Scientist: The target is the RNA polymerase alpha subunit C-terminal domain-containing protein of Actinomadura litoris: MATTRTLQPGDPIALLNLSPRAYNALMREGIRTIGDLAACDAFDLLDIRNFGTKSLDDVHTALIQHGLALKNGAGPA

The starting nanobody, numbered sequentially, is: QVQLQESGGGLVQAGGSLRLSCAVSGITISRSYLYWYRQAPGKQRELVAIIGSSGRTDYADSAKGRFTISRDNTKNTVYLQMDNLKPEDTAVYYCNALFGYVFYWGQGTQVTVSS

The predicted pose of the binder on its target:
């Protein structure tokens, strides 16, 4: 049994352990689940108030750790 | 196979300029978001610049007004123009592409800015 599992679209973004700034900005915008986040591209996120390149890097780092990416990573064929 | 190869780094005096290139093969960058990161010795990696498929750009506060990310889709290459360089810009610079839920990284190019 692994302590980390593949995140599902319905899982909360809290599981990504983002910085408070990134987490609060996403939650304020209604981006609450992995599925919500995966539907965004990087500039959808960068348009969020108080969400800049540092917050984007937090999201990228967390998603990479789980084998995931934002929409502009070219989804399934 | 996907490869990203940075070039254009080197030693430069403070106030000088460098242009980094990242040649990409194995994927078409026109539909990808492209990134420049840097990592100084003993520090965490830092996102410096991003360019989207539409050509929209954004920058870290430390780079705004001095760095310009651009790309040439016909050459499948992304660039970072770095002007008014400072000693604190000294780092290994990496290009990075997000494609197919995978981040692809280059090997990095060293930029050293002397005072």
């Amino acid at each position: 049994m692994a302590t980390t599992r593949t995140l599902q679209p319905g899982d909360p973004i809290a599981l990504l352990n983002l910085s408070p700034r990134a987490y609060n900005a996403l939650m304020r915008e209604g981006i609450r689940t992995i599925g919500d986040l995966a539907a965004c591209d990087a500039f959808d996120l960068l348009d969020i108030r108080n969400f800049g390149t540092k917050s984007l890097d937090d999201v990228h780092t967390a998603l990479i750790q789980h084998g995931l990416a934002l929409k502009n990573g070219a989804g399934p064929a | 196979q996907v490869q990203l190869q940075e070039s254009g780094g080197g030693l430069v005096q403070a106030g000088g300029s460098l242009r980094l290139s990242c040649a990409v093969s194995g994927i078409t960058i026109s539909r990808s978001y492209l990134y420049w990161y840097r990592q100084a010795p003993g520090k965490q990696r830092e996102l410096v610049a991003i360019i989207g498929s539409s050509g929209r750009t954004d920058y870290a506060d430390s780079a705004k007004g001095r760095f310009t990310i651009s790309r040439d889709n016909t050459k499948n290459t992304v660039y970072l123009q770095m002007d008014n360089l400072k000693p604190e810009d000294t780092a290994v610079y990496y290009c990075n592409a997000l494609f197919g839920y995978v981040f692809y990284w280059g090997q990095g190019t060293q930029v050293t800015v002397s005072s």

Colleague: Every structure and effect here is a computational prediction, with nothing measured in a lab.

Scientist: What does Y35N/G52M do to the nanobody?

Colleague: Y35, in CDR1, packs against and hydrogen-bonds to target H60, while G52, in CDR2, grazes target F43. The variant underperforms in silico. No reliable binding arrangement emerges. Asparagine may be too short to reach the histidine, or methionine too bulky for the glycine's place.

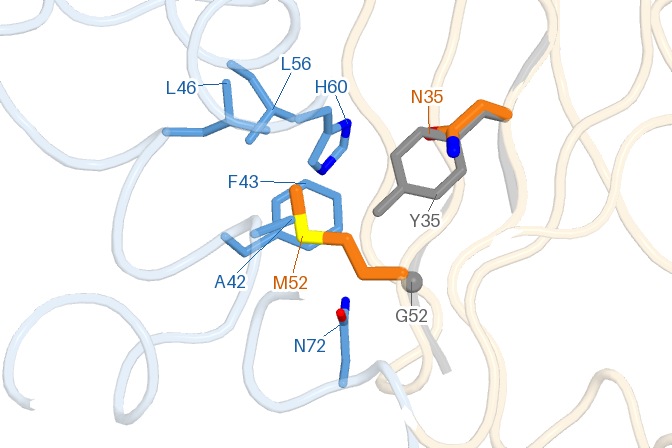
Y35N/G52M is overlaid on the earlier pose near target F43 and H60, with old side chains gray, new ones orange and target residues blue. Throughout, dashed lines are the polar contacts of just the one model drawn; a bond that most other predictions lack is treated as absent in the text.

Scientist: And I50F/F103M?

Colleague: I50, in CDR2, rests on target F43 and L46, and F103, in CDR3, on target H60 and I64. Predicted binding is weaker. The nanobody has no dependable placement, so contacts cannot explain why.

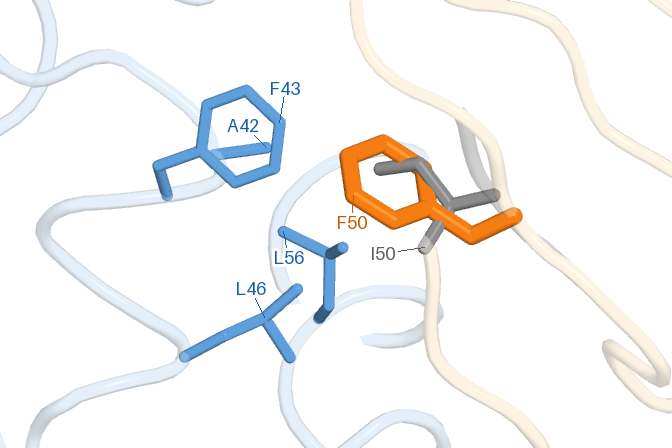
I50F is shown with target A42, F43, L46 and L56.

Scientist: What about G52N/L98I?

Colleague: G52 skims target F43, and CDR3's L98 lies against target loop residues A69, N72 and G73. This is a poorer predicted binder than the start. Its docking is uncertain, though added bulk at 52 or branching near the backbone at 98 could interfere.

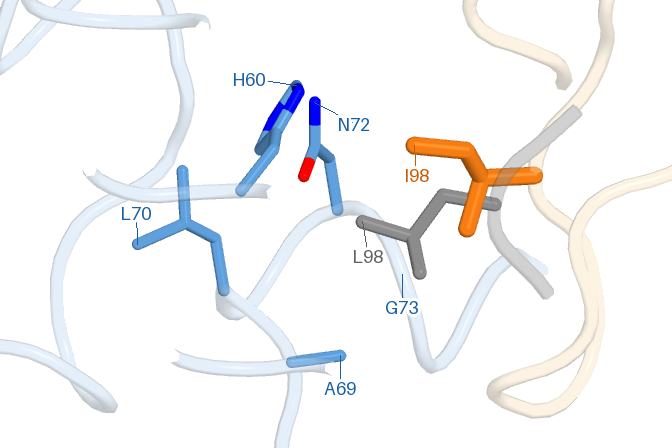
L98I is shown with target A69, N72 and G73.

Scientist: How does Y33I/L98G fare?

Colleague: Y33, in CDR1, hydrogen-bonds to target D41 and packs on D41, A42, F43 and N72. L98 sits against that target loop. The variant outperforms the start in silico and becomes the incumbent, the design to beat. I33 keeps the packing except on A42, and G98 only brushes N72. Binder L47 gains a backbone hydrogen bond to target D57 as binder Y37 loses its bond there, and binder Y101 reaches target K71. Smaller residues may let the surfaces settle together, though neither replacement is tested alone.

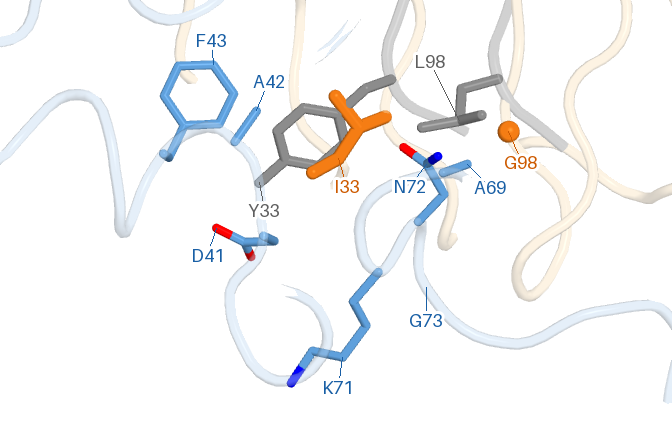
Y33I/L98G is shown with target D41, F43, N72 and G73.

Scientist: What happens with I33R/Y101F?

Colleague: I33 contacts target D41, F43 and N72, while CDR3's Y101 contacts target A38, L70 and K71. Predicted binding is much weaker. No trustworthy complex forms. Arginine may be too long here despite the nearby aspartate, or the tyrosine hydroxyl may matter.

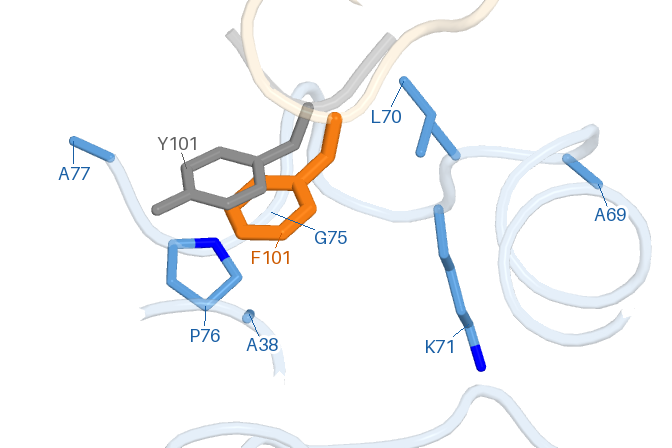
Y101F is shown with target A38, L70 and K71.

Scientist: And G100D/F103S, both in CDR3?

Colleague: G100 lightly touches target L70, K71 and N72, and F103 packs on target H60, I64 and A69. This is a far better predicted binder and takes over as incumbent. D100 hydrogen-bonds to target N72 through backbone atoms, while S103 nestles against target A74 and G75, bonding to the G75 backbone. Binder Y35 gains a bond to the N72 backbone and packs on target G73, and binder Y37 meets A74. Together, the replacements seem to trade hydrophobic contact with a helix for a polar grip on the target's C-terminal loop.

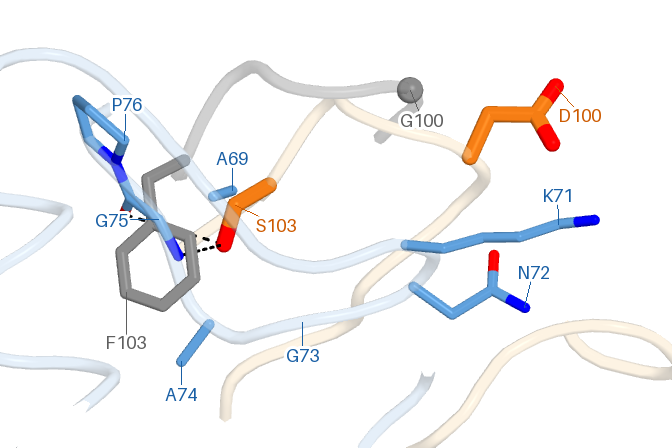
G100D/F103S is shown with target N72, A74 and G75.

Scientist: What comes of I51Y/G52R?

Colleague: Both CDR2 residues make only glancing contact with target F43. The pair is predicted to be strongly deleterious. No convincing pose remains. All three replacements of G52 so far share that result, suggesting little room there, although each comes with another change.

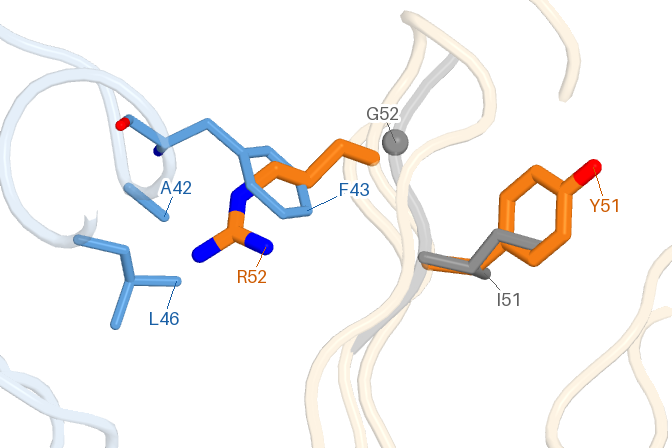
I51Y/G52R is overlaid on the earlier pose near target A42, F43 and L46.

Scientist: How about G98N/D100N?

Colleague: G98 brushes target N72 and G73, and D100 has its backbone-mediated bonds to N72. The variant underperforms the incumbent in silico. The pose moves: N98 bonds to target H60 and the L70 backbone, but N100 has no lasting contact, and binder Y35 and Y37 lose their hold on the loop. The new bonds apparently do not repay those losses.

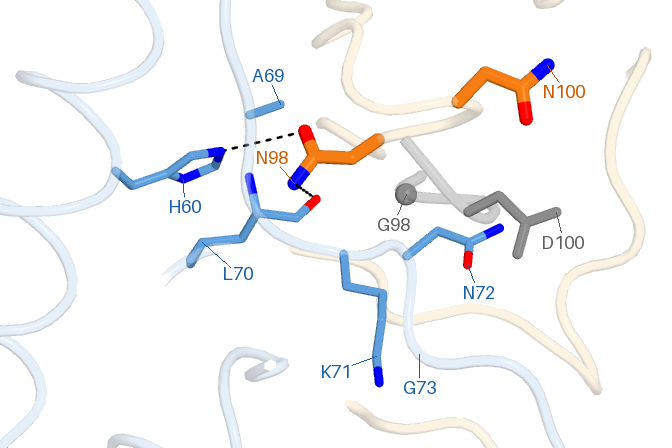
G98N/D100N is shown with target H60, L70 and N72.

Scientist: What does D58H/Y101M do?

Colleague: D58, in CDR2, rests on target T53. Y101 packs on target A38, L70 and K71 and bonds to the A38 backbone. Predicted binding is far weaker. H58 bonds to T53 and touches target L46, while M101 still touches A38 and makes a backbone bond with target A69. However, the nanobody shifts, and its Y35 and Y37 again lose their loop contacts. Methionine lacks both ring and hydroxyl, which may loosen an anchor.

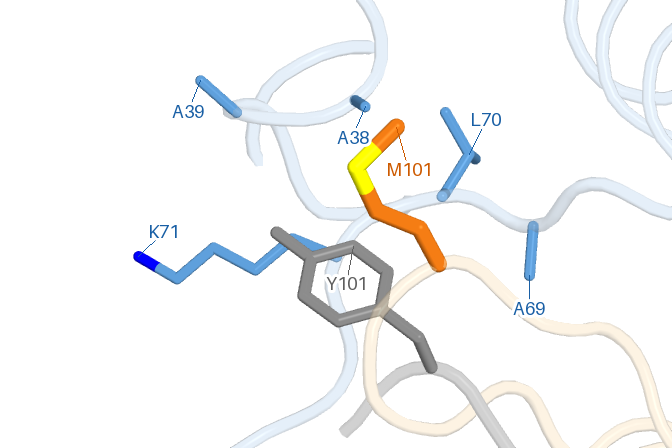
Y101M is shown with target A38, A69, L70 and K71.

Scientist: And I33P/Y35F in CDR1?

Colleague: I33 lies on target D41, F43 and N72. Y35 packs on target H60 and G73 and bonds to the N72 backbone. The result is a much poorer predicted binder. It cannot be placed reliably. Phenylalanine has no hydroxyl for that bond, and proline may distort the binder's backbone.

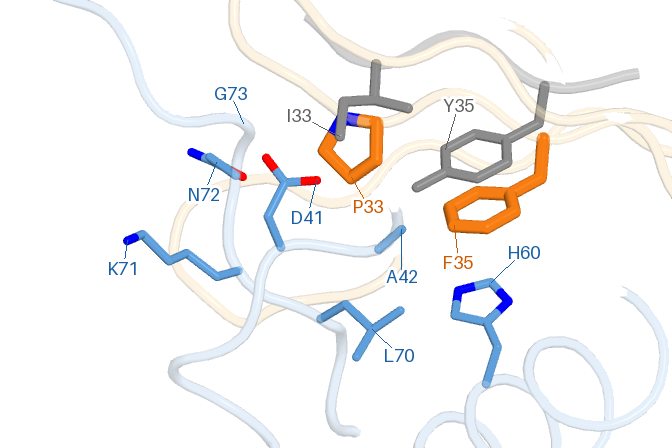
I33P/Y35F is shown with target D41, H60, N72 and G73.

Scientist: What about G52M/S103H?

Colleague: G52 is just within reach of target F43, and S103 fits against target A74 and G75. The variant underperforms badly in silico. No credible arrangement is found, and either larger side chain could be crowding its surroundings.

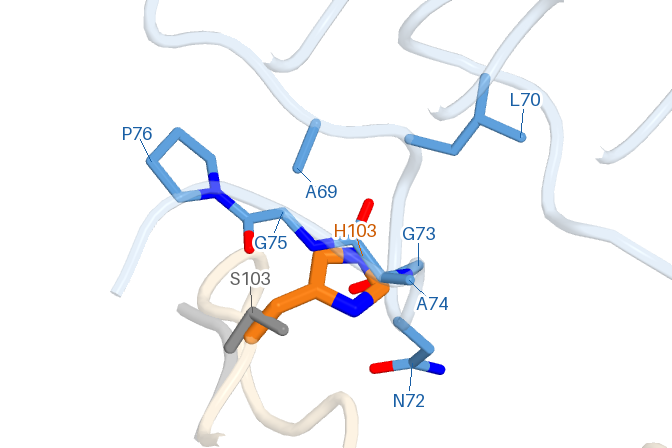
S103H is overlaid on the earlier pose near target A74 and G75.

Scientist: How does G98T/S103T compare?

Colleague: G98 skims target N72 and G73, while S103 bonds to the target's G75 backbone. Predicted binding is much weaker. In a shifted pose, T98 packs on N72 and T103 on target I64, and binder Y35 loses its N72 bond. Even threonine's modest, branched bulk may be too much at one or both sites.

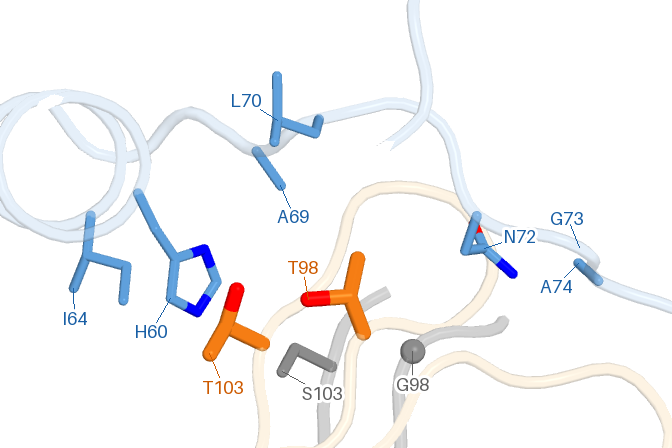
G98T/S103T is shown with target I64, N72 and A74.

Scientist: And T28S/I33N?

Colleague: T28, in CDR1, has no persistent target contact, while I33 packs on target D41, F43 and N72. The pair is predicted to be beneficial, making this the incumbent. S28 stays out of contact, but N33 hydrogen-bonds to D41 and the N72 backbone. Binder Y35 adds packing on target A74, while binder I50 leaves target L46 and binder D100 loses one bond to N72. A short amide bridging two polar partners is the likelier cause, though it is not isolated.

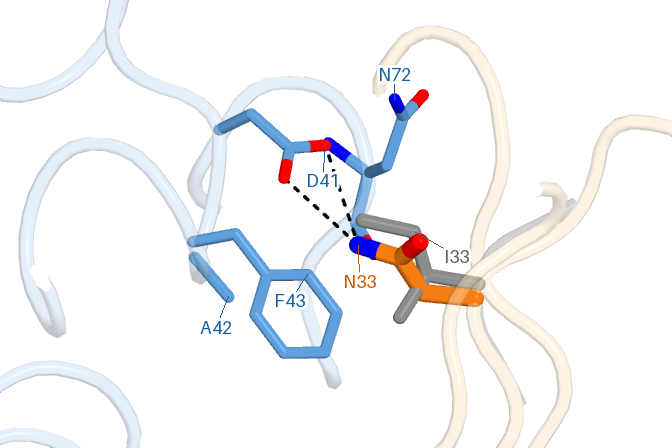
I33N is shown with target D41, F43 and N72.

Scientist: What happens with N33E/Y101F?

Colleague: N33 bridges target D41 and N72. Y101 packs on target A38, L70 and K71, with bonds to the A38 and K71 backbones. This is a far poorer predicted binder. E33 puts a negative charge beside D41, F101 keeps the packing without either bond, and the pose shifts binder Y35 off the loop. Charge repulsion and the missing hydroxyl could both contribute.

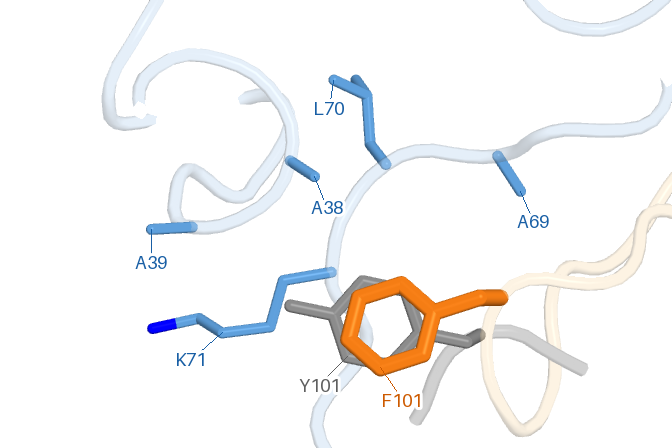
Y101F is shown with target A38, L70 and K71.

Scientist: What of Y59F/S103E?

Colleague: Y59, in CDR2, has a backbone hydrogen bond with target T53, and S103 sits against target A74 and G75. The combination is predicted to be strongly deleterious. F59 only grazes T53, and E103 bonds to target H60 and N72 instead. With the nanobody displaced, its N33 and Y35 lose the N72 backbone. Glutamate is probably too long for the serine's niche.

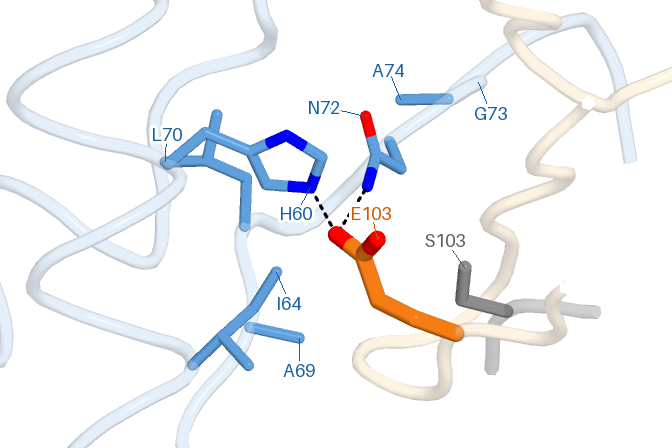
S103E is shown with target H60, A69 and N72.

Scientist: And I50M/Y101I?

Colleague: I50 rests on target F43, while Y101 lies across target A38, L70 and K71. Predicted binding is far weaker. M50 extends to target L46 and L56, but I101 makes only faint contacts, and binder N33 loses its bond to target N72. Isoleucine probably cannot fill the tyrosine's place.

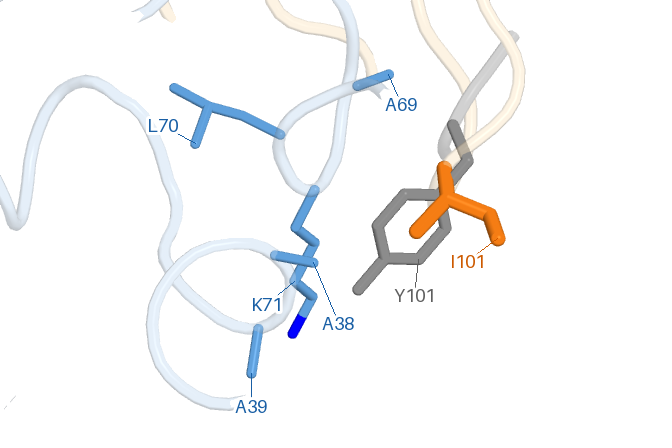
Y101I is shown with target A38, L70 and K71.

Scientist: How does G98N/F99H do?

Colleague: These CDR3 neighbors lightly touch the target loop, G98 at N72 and G73, F99 at K71 and N72. The variant underperforms heavily in silico. N98 again bonds to target H60, H99 has no stable contact, and a shift costs binder N33 and Y35 their N72 bonds. Both G98N variants move the pose, suggesting that a side chain here disturbs the fit.

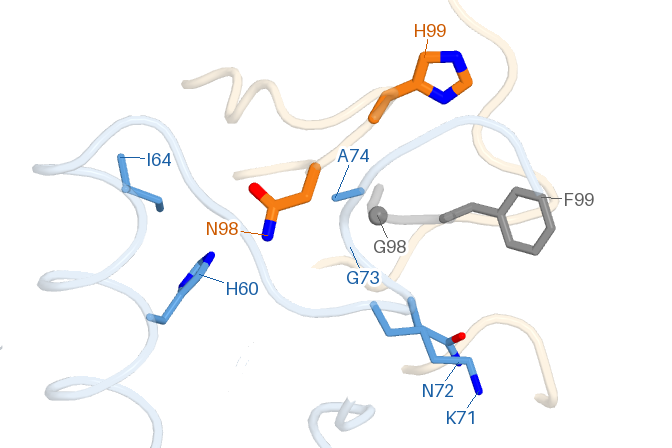
G98N/F99H is shown with target H60, N72 and G73.

Scientist: What about I50M/R56V?

Colleague: Both CDR2 residues pack on target F43, and R56 also forms a salt bridge with target D47. This is a much poorer predicted binder. M50 spreads over target A42, F43, L46 and L56, while V56 keeps F43 but cannot pair with D47. The missing salt bridge may matter, but both I50M variants also lose binder N33's bond to target N72, so methionine may share the blame.

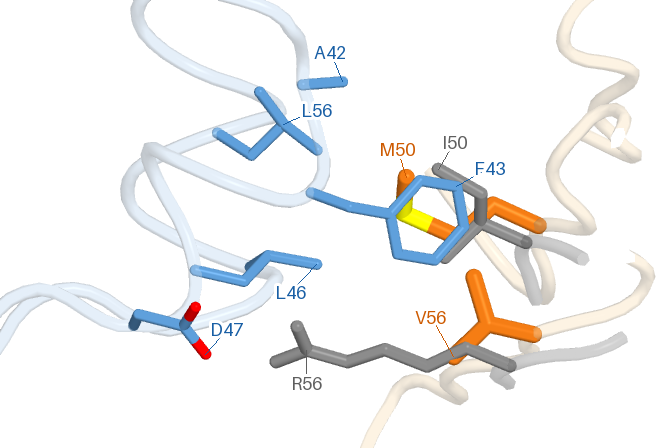
I50M/R56V is shown with target F43, L46, D47 and L56.

Scientist: Which design is best overall?

Colleague: The one carrying T28S/Y33N/L98G/G100D/F103S. It is a far better predicted binder than the start, with a confidently modelled interface.

Its sequence is: QVQLQESGGGLVQAGGSLRLSCAVSGISISRSNLYWYRQAPGKQRELVAIIGSSGRTDYADSAKGRFTISRDNTKNTVYLQMDNLKPEDTAVYYCNAGFDYVSYWGQGTQVTVSS

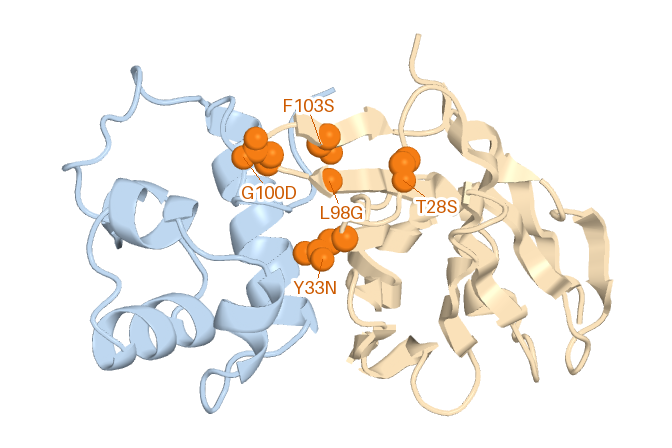
The final complex shows the target in pale blue, the binder in pale orange and the side chains that differ from the start as orange spheres.

Scientist: So what does this target want from a binder?

Colleague: The predictions favor a close, hydrogen-bonded fit along the target's loop from K71 to G75, largely against its backbone. On the binder, that means a short amide at 33 bridging target D41 and N72, tyrosine at 35, glycine at 98, aspartate at 100 and a small serine at 103. Binder Y101 supplies a ring and hydroxyl at target A38, while framework Y37 and W105 support target A74.

Along the target's helices, they favor keeping binder I50 on target F43 and binder R56 paired with target D47, with binder L47 against target L56 and D57.

They disfavor added bulk at binder 52, 98 and 103, a negative charge at 33, and losing either tyrosine at 35 or 101. Because every replacement comes paired, these individual preferences remain inferences. Extra contacts elsewhere do not appear to compensate when the grip on the target's loop slips.